The target was a PD-(D/E)XK endonuclease-like domain-containing protein from a viral metagenome.

Target sequence: MPNDQPHTIYRDKDGVRLVSVTTYIHILGSGGIVHWAWQQGVAGLDYRKVRDMYGDIGTVSHYLAFCKLTGTEPDLSGYEESILLATERPMVKFDEWLSGKKLEPVLLEEPMVSEKYRFGGTPDYYGLVDGVKTLLDFKTSNAVHQDYLYQVAAYGKLLEEHGHQVDDYRIIRFGRDEGDELEDYPCGDLTKHWDVFLSCQRIYNLQKEIRQDGKKRLVE

Starting minibinder sequence: GKKLTEEQLYRILSDRTMEAAAKAFQEVDEAGGTEEELEEAAQKVVKAAVDILDKNIKSDMFFYFAEQALDDRVFAYLEKFLKERRKRKQ

All structures and binding effects described here were computed, and none was measured.

The first mutant combined Y64Q and F75H, both in the binder's third helix. Y64 had packed against target R17 and V19, and F75 against target K215 and L218. Following these swaps, the binder was predicted to bind the target more strongly. Q64 lay against target T23 and hydrogen-bonded to target Y204, while H75 kept the partners of the old phenylalanine. Elsewhere, binder D60 gained a salt bridge with target R17, and binder D71 a hydrogen bond to target Q212. A slimmer, polar side chain at 64 may have suited the nearby hydroxyl groups and left R17 freer to pair with D60, although neither swap was tested alone. This mutant became the parent, the design on which further swaps were made.

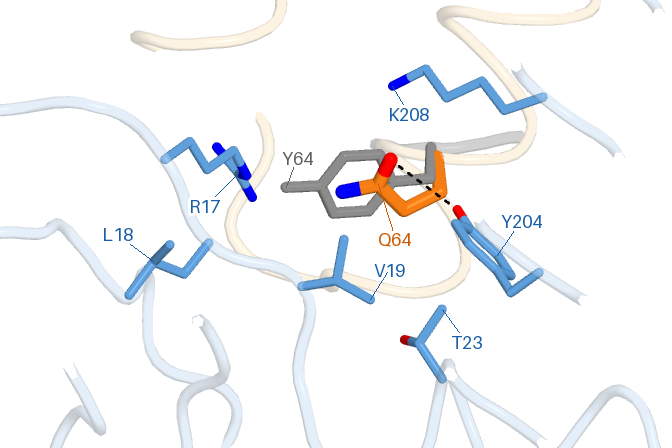
Y64Q is shown with target R17, V19, T23 and Y204, with the old side chain in gray, the new one in orange and target residues in blue. Throughout, dashed lines are the polar contacts of just the one model drawn; only those that persist from model to model count as bonds in the text.

R86Y changed a residue near the end of the third helix. The arginine had hydrogen-bonded to the backbone of target L218, and had packed and formed a salt bridge with target E220. For the R86Y variant, the modelled interface bound worse. Y86 found no lasting contact, and binder E35 lost its hydrogen bond to the backbone of target E220. A long, flexible, positive side chain probably suited the acidic end of the target chain in a way that a neutral ring could not. The parent kept R86.

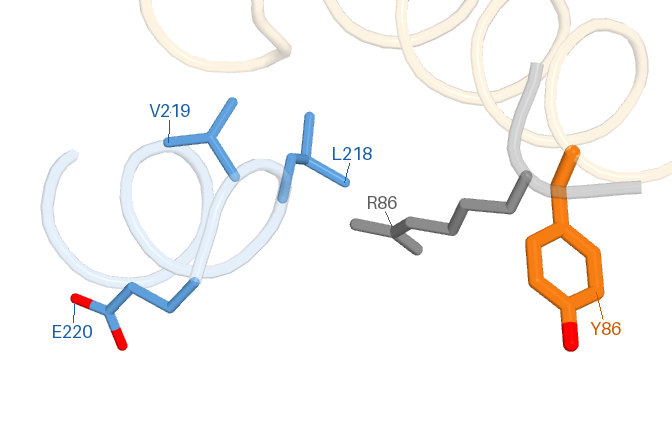
R86Y is shown beside target L218, V219 and E220.

E39K, in the second helix, came together with Q68L, in the third. E39 had rested on target V219, and Q68 had both packed against and hydrogen-bonded to target R211. With these swaps introduced, the predicted affinity fell. K39 still touched V219, and L68 packed against target K208 and R211 but could not form the hydrogen bond. Binder E35 also came away from V219, and the backbone of binder D54 lost its hydrogen bonds to target R11 and R17. These scattered losses suggested a small shift in how the binder sat, which could have come from either swap. Both were dropped.

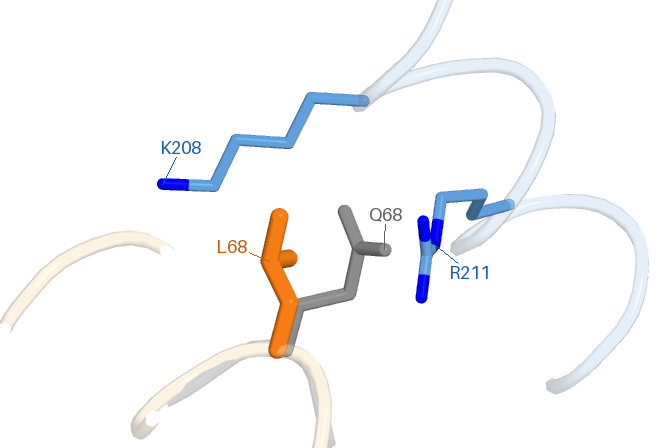
Q68L is shown with target K208 and R211.

The next mutant paired L78I with R86N in the third helix. L78 had only grazed target L218, whereas R86 had engaged both the L218 backbone and target E220. Carrying both swaps, the binder was expected to bind the target less readily. Neither new residue held a steady contact, binder H75 lost its packing on L218, and binder E35 lost touch with target V219 and E220. Asparagine is short and uncharged, so the result agreed with R86Y in pointing to a need for arginine's reach or charge, though L78I may have contributed. The parent was unchanged.

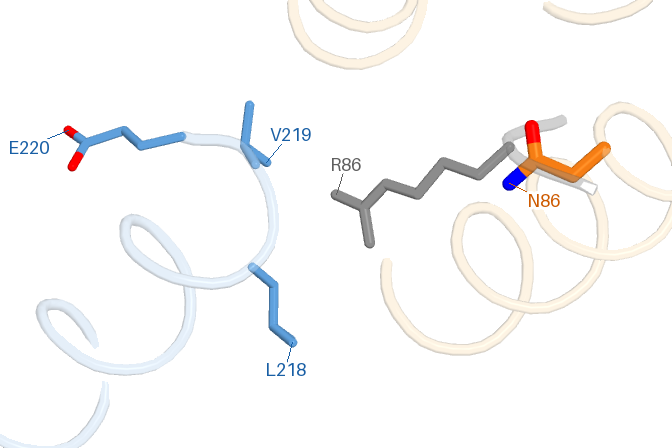
R86N is shown near target L218, V219 and E220.

E67A and E79Y each replaced a glutamate in the third helix. E67 had formed a salt bridge with target K208, and E79 had packed on target L218. As a variant of the parent, this mutant was a weaker binder in the prediction. A67 made no stable contact, Y79 still lay on L218, and the backbone of binder D54 again lost its hydrogen bonds to target R11 and R17. The missing charge pair was one possible cause and the bulk of the tyrosine another, since the ring brought no new partner. Neither swap was kept.

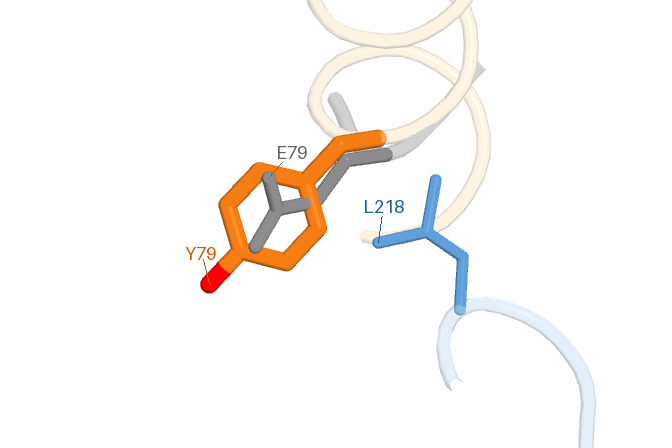
E79Y is shown against target L218.

Q68V and D72E sat one turn apart in the third helix. Q68 had packed and hydrogen-bonded with target R211, and D72 had formed a salt bridge with target K215. The computed effect on binding was strongly unfavorable. The mutant had no reliable placement on the target, so its new contacts could not be read. Valine is short, nonpolar and branched close to the backbone, which makes it a poor helix former, while glutamate holds its charge farther out than aspartate. Either change could have upset the fit against this basic target helix, and both were discarded.

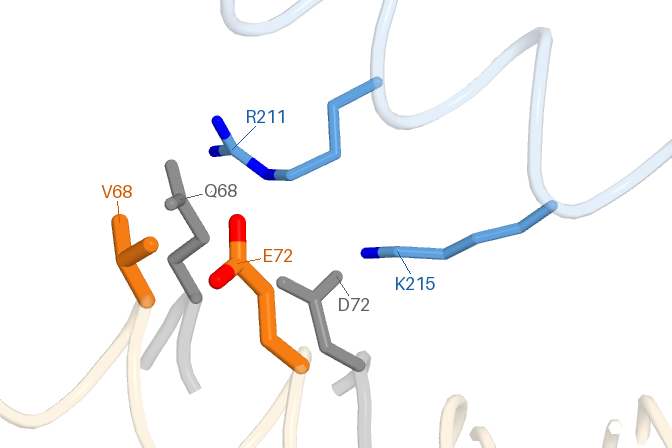
Q68V and D72E are shown with target R211 and K215.

E67D and D71S altered the same stretch of the binder. E67 had paired with target K208, while D71 had hydrogen-bonded to target Q212 and made both packing contact and a salt bridge with target K215. Following these swaps, the binder was predicted to bind far more weakly, and its position on the target became uncertain. Serine removed the charge at 71, and aspartate shortened the reach at 67. Weaker pairing with the target's lysines was a plausible explanation, but the two effects could not be separated. The parent stayed as it was.

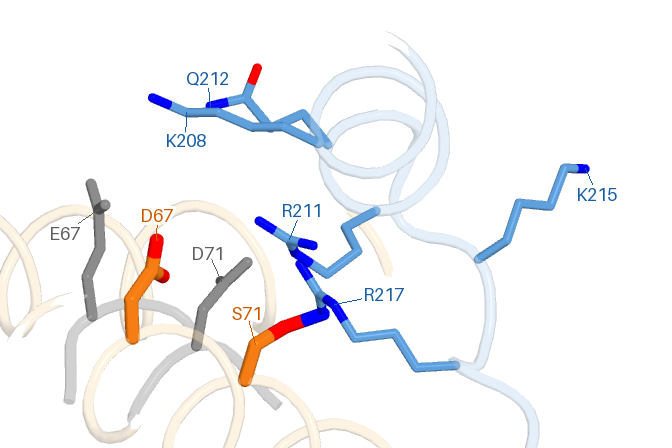
E67D and D71S are shown among target K208, R211, Q212, K215 and R217.

F63E replaced a ring early in the third helix that had packed on target R17. For the F63E variant, the interface was predicted to bind much worse, with no trustworthy bound arrangement. An acid beside an arginine might look attractive, but R17 already had salt bridges with binder D54 and D60. Glutamate probably crowded more negative charge into that spot while removing the flat surface on which the arginine had rested. F63 was retained.

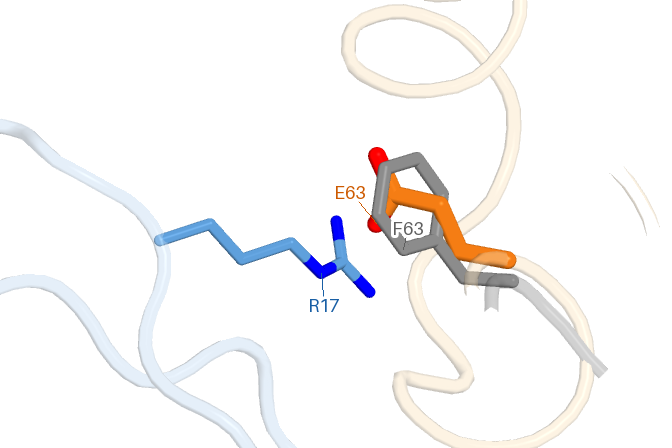
F63E is shown with target R17, with the variant overlaid on the parent's bound position.

D60S and M61Q changed neighbors at the start of the third helix. D60 had formed a salt bridge with target R17, packed on target V19 and S20, and hydrogen-bonded to target T23 and to the side chain and backbone of S20. M61 had packed on target H26, with its backbone hydrogen-bonded to T23. With both swaps introduced, the predicted affinity fell sharply, and no convincing complex emerged. Serine seemed unlikely to sustain the network built around the carboxylate of D60, although losing the methionine's nonpolar packing may also have mattered. Neither swap went forward.

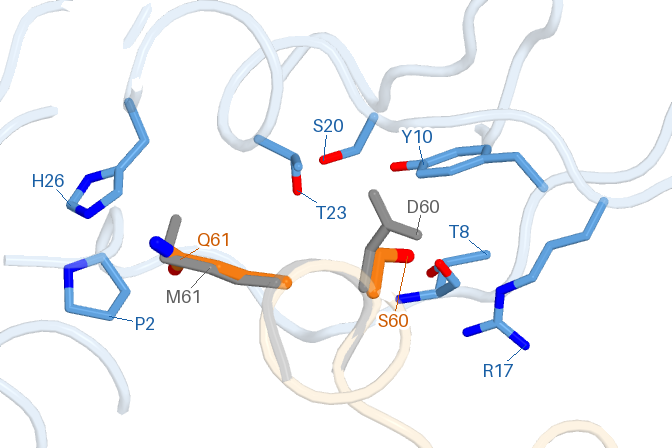
D60S and M61Q are overlaid on the parent's bound position, near target R17, S20, T23 and H26.

Q68E and D71H returned to the middle of the third helix, where Q68 had engaged target R211 and D71 had engaged target Q212 and K215. So modified, the binder was expected to bind the target far less readily. Its placement was too uncertain to assign contacts. As in the mutant carrying D71S, the acid at 71 was gone, and a new acid at 68 evidently did not rescue the design. This suggested that the exact position of a charge mattered, though D71 was never changed alone. The parent was kept.

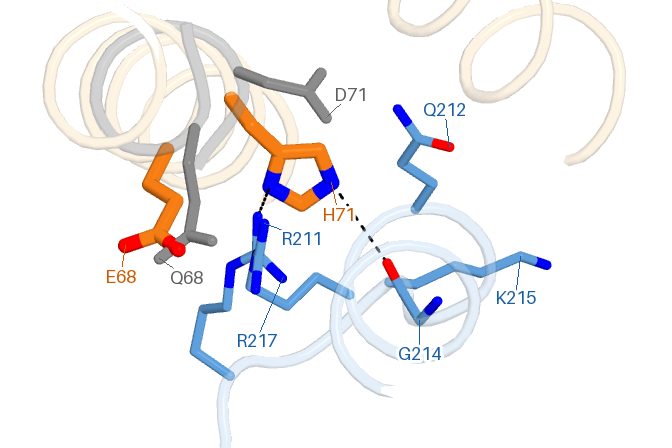
Q68E and D71H are shown with target R211, Q212, K215 and R217.

E39L revisited the second-helix glutamate that had packed on target V219. As a variant of the parent, E39L was a stronger binder by prediction. L39 packed on the same valine, and the gain came even though binder E35 lost its hydrogen bond to the backbone of target E220. Leucine probably offered the valine a better nonpolar partner than a charged side chain had, a reading also consistent with the earlier mutant containing E39K. E39L joined Y64Q and F75H in the new parent.

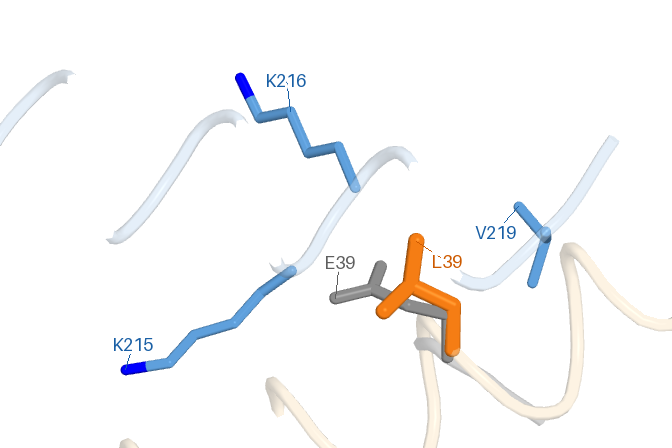
E39L is shown with target K215, K216 and V219.

D54E lengthened an acid in the second helix by one carbon. D54 had formed salt bridges with target R11 and R17, and its backbone had hydrogen-bonded to both. The predicted effect on binding was unfavorable. E54 kept the salt bridges but lost those backbone bonds, and the backbone of binder I57 also let go of R17. Binder M61 gained packing on target T22, which did not compensate. The longer side chain probably held the arginines away from the binder's main chain, so preserving charge was not enough. D54 remained.

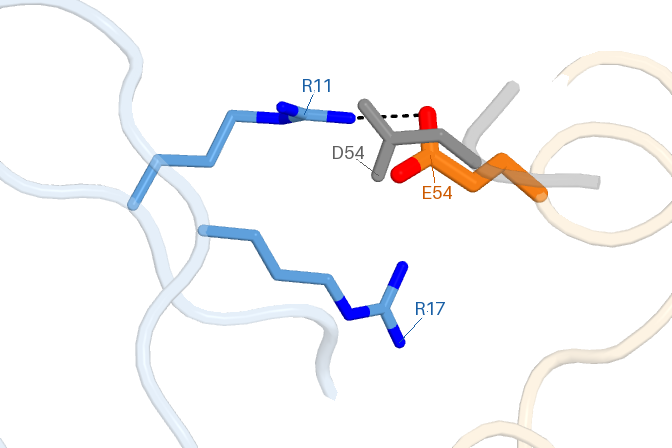
D54E is shown with target R11 and R17.

S59N, in the loop before the third helix, was combined with F63Y. S59 had touched target H7, and F63 had packed on target R17. Following these swaps, the modelled binder bound the target more strongly. N59 kept the contact with H7 and added a hydrogen bond to it, while Y63 still packed on R17. The amide's longer reach was a plausible source of the gain, and tyrosine preserved the aromatic face that F63E had removed, but their separate contributions were unknown. Both swaps were carried into the new parent.

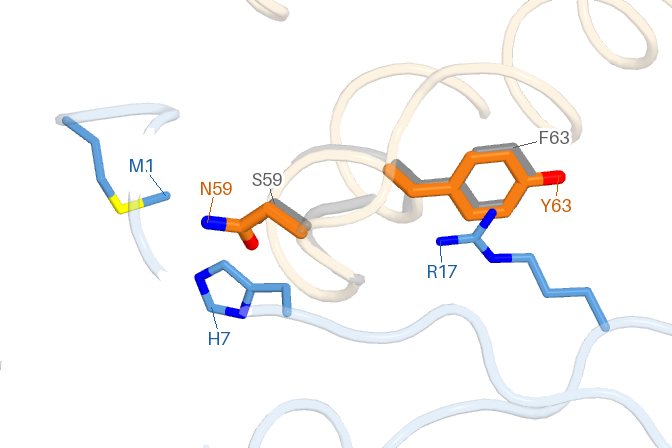
S59N and F63Y are shown with target M1, H7 and R17.

E30A changed a first-helix residue that had no steady contact with the target. For the E30A variant, the computed interface bound about as well as before. A30 also stayed clear of the target. Binder E67 lost its salt bridge with target K208, a distant change with no obvious explanation, which suggested that this bridge was not essential. The swap was not adopted.

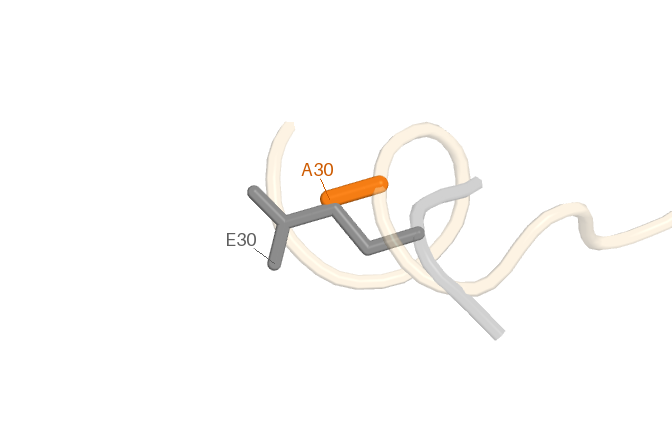
E30A is shown with no target residue close enough to be drawn.

I57Q lay in the loop after the second helix, where the backbone of I57 had hydrogen-bonded to target R17. With I57Q introduced, the predicted affinity fell. Q57 made the same backbone bond, so the contacts did not explain the loss. Isoleucine may have helped to hold the loop in shape from within the binder. The parent kept I57.

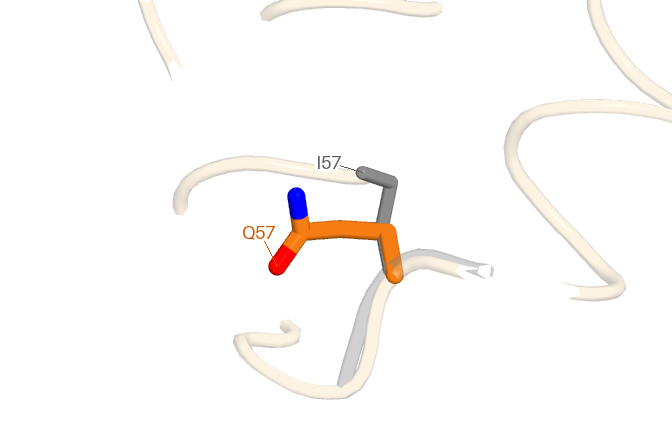
I57Q is shown without target residues, none being near enough to draw.

E36Q, in the second helix, was paired with Q68R, in the third. E36 had only brushed target V219, and Q68 in this parent had packed on target R211. With both swaps, the binder was expected to bind about as before. Q36 remained marginal, and R68 packed on R211 despite bringing like charges together, while binder E67 again lost its bridge to target K208. Packing by the long side chain may have offset the repulsion. Neither swap was taken up.

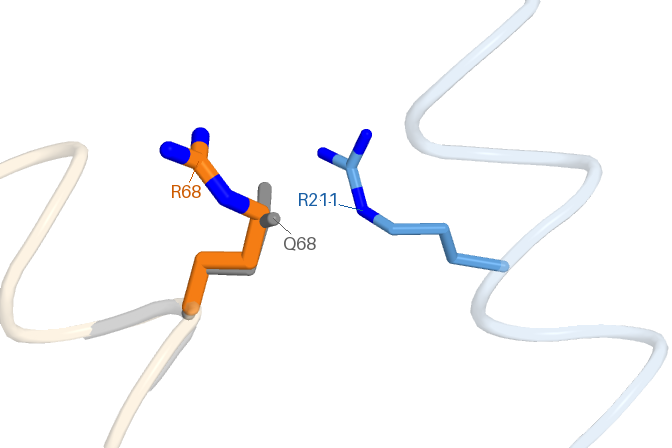
Q68R is shown beside target R211.

The best design overall carried E39L, S59N, F63Y, Y64Q and F75H. It was predicted to bind far better than the starting design, with a confidently modelled interface.

Final sequence: GKKLTEEQLYRILSDRTMEAAAKAFQEVDEAGGTEEELLEAAQKVVKAAVDILDKNIKNDMFYQFAEQALDDRVHAYLEKFLKERRKRKQ

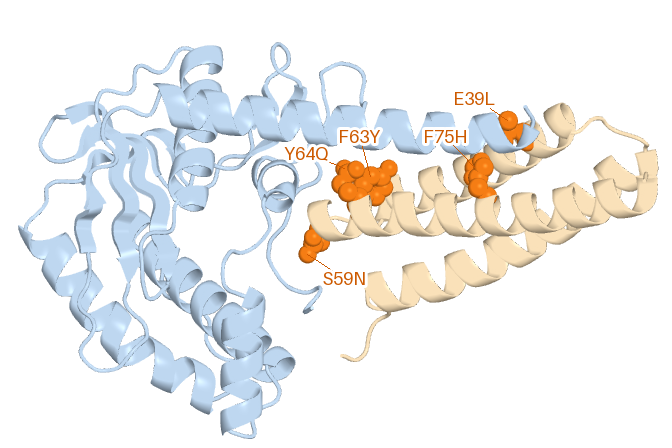
The whole final complex is shown with the target in pale blue, the binder in pale orange and the side chains that differ from the start as orange spheres.

Around target R11, R17, S20 and T23, the predictions favored short acids at binder positions 54 and 60, an aromatic ring at 63 and isoleucine at 57. The best design also placed an amide at 59 for target H7, methionine at 61 for target T22 and H26, and an amide at 64 for target T23 and Y204. Along the target's basic helix, the predictions favored keeping binder D71 and D72 opposite target R211 and K215, with glutamine or arginine tolerated at 68, although this evidence came from paired swaps. At the end of the target chain they favored leucine at 39 against target V219 and arginine at 86, with binder H75, E79 and L82 covering target L218.

The changes to avoid were lengthening D54, putting an acid at 63, making 57 polar and replacing R86 with a neutral residue. Pairs of swaps that removed the acid at 60 or 71, or put valine at 68 alongside glutamate at 72, were also strongly disfavored. Overall, the predictions favored leaving the binder's central charge pairs intact and matching side chains to the polar or nonpolar partners around them.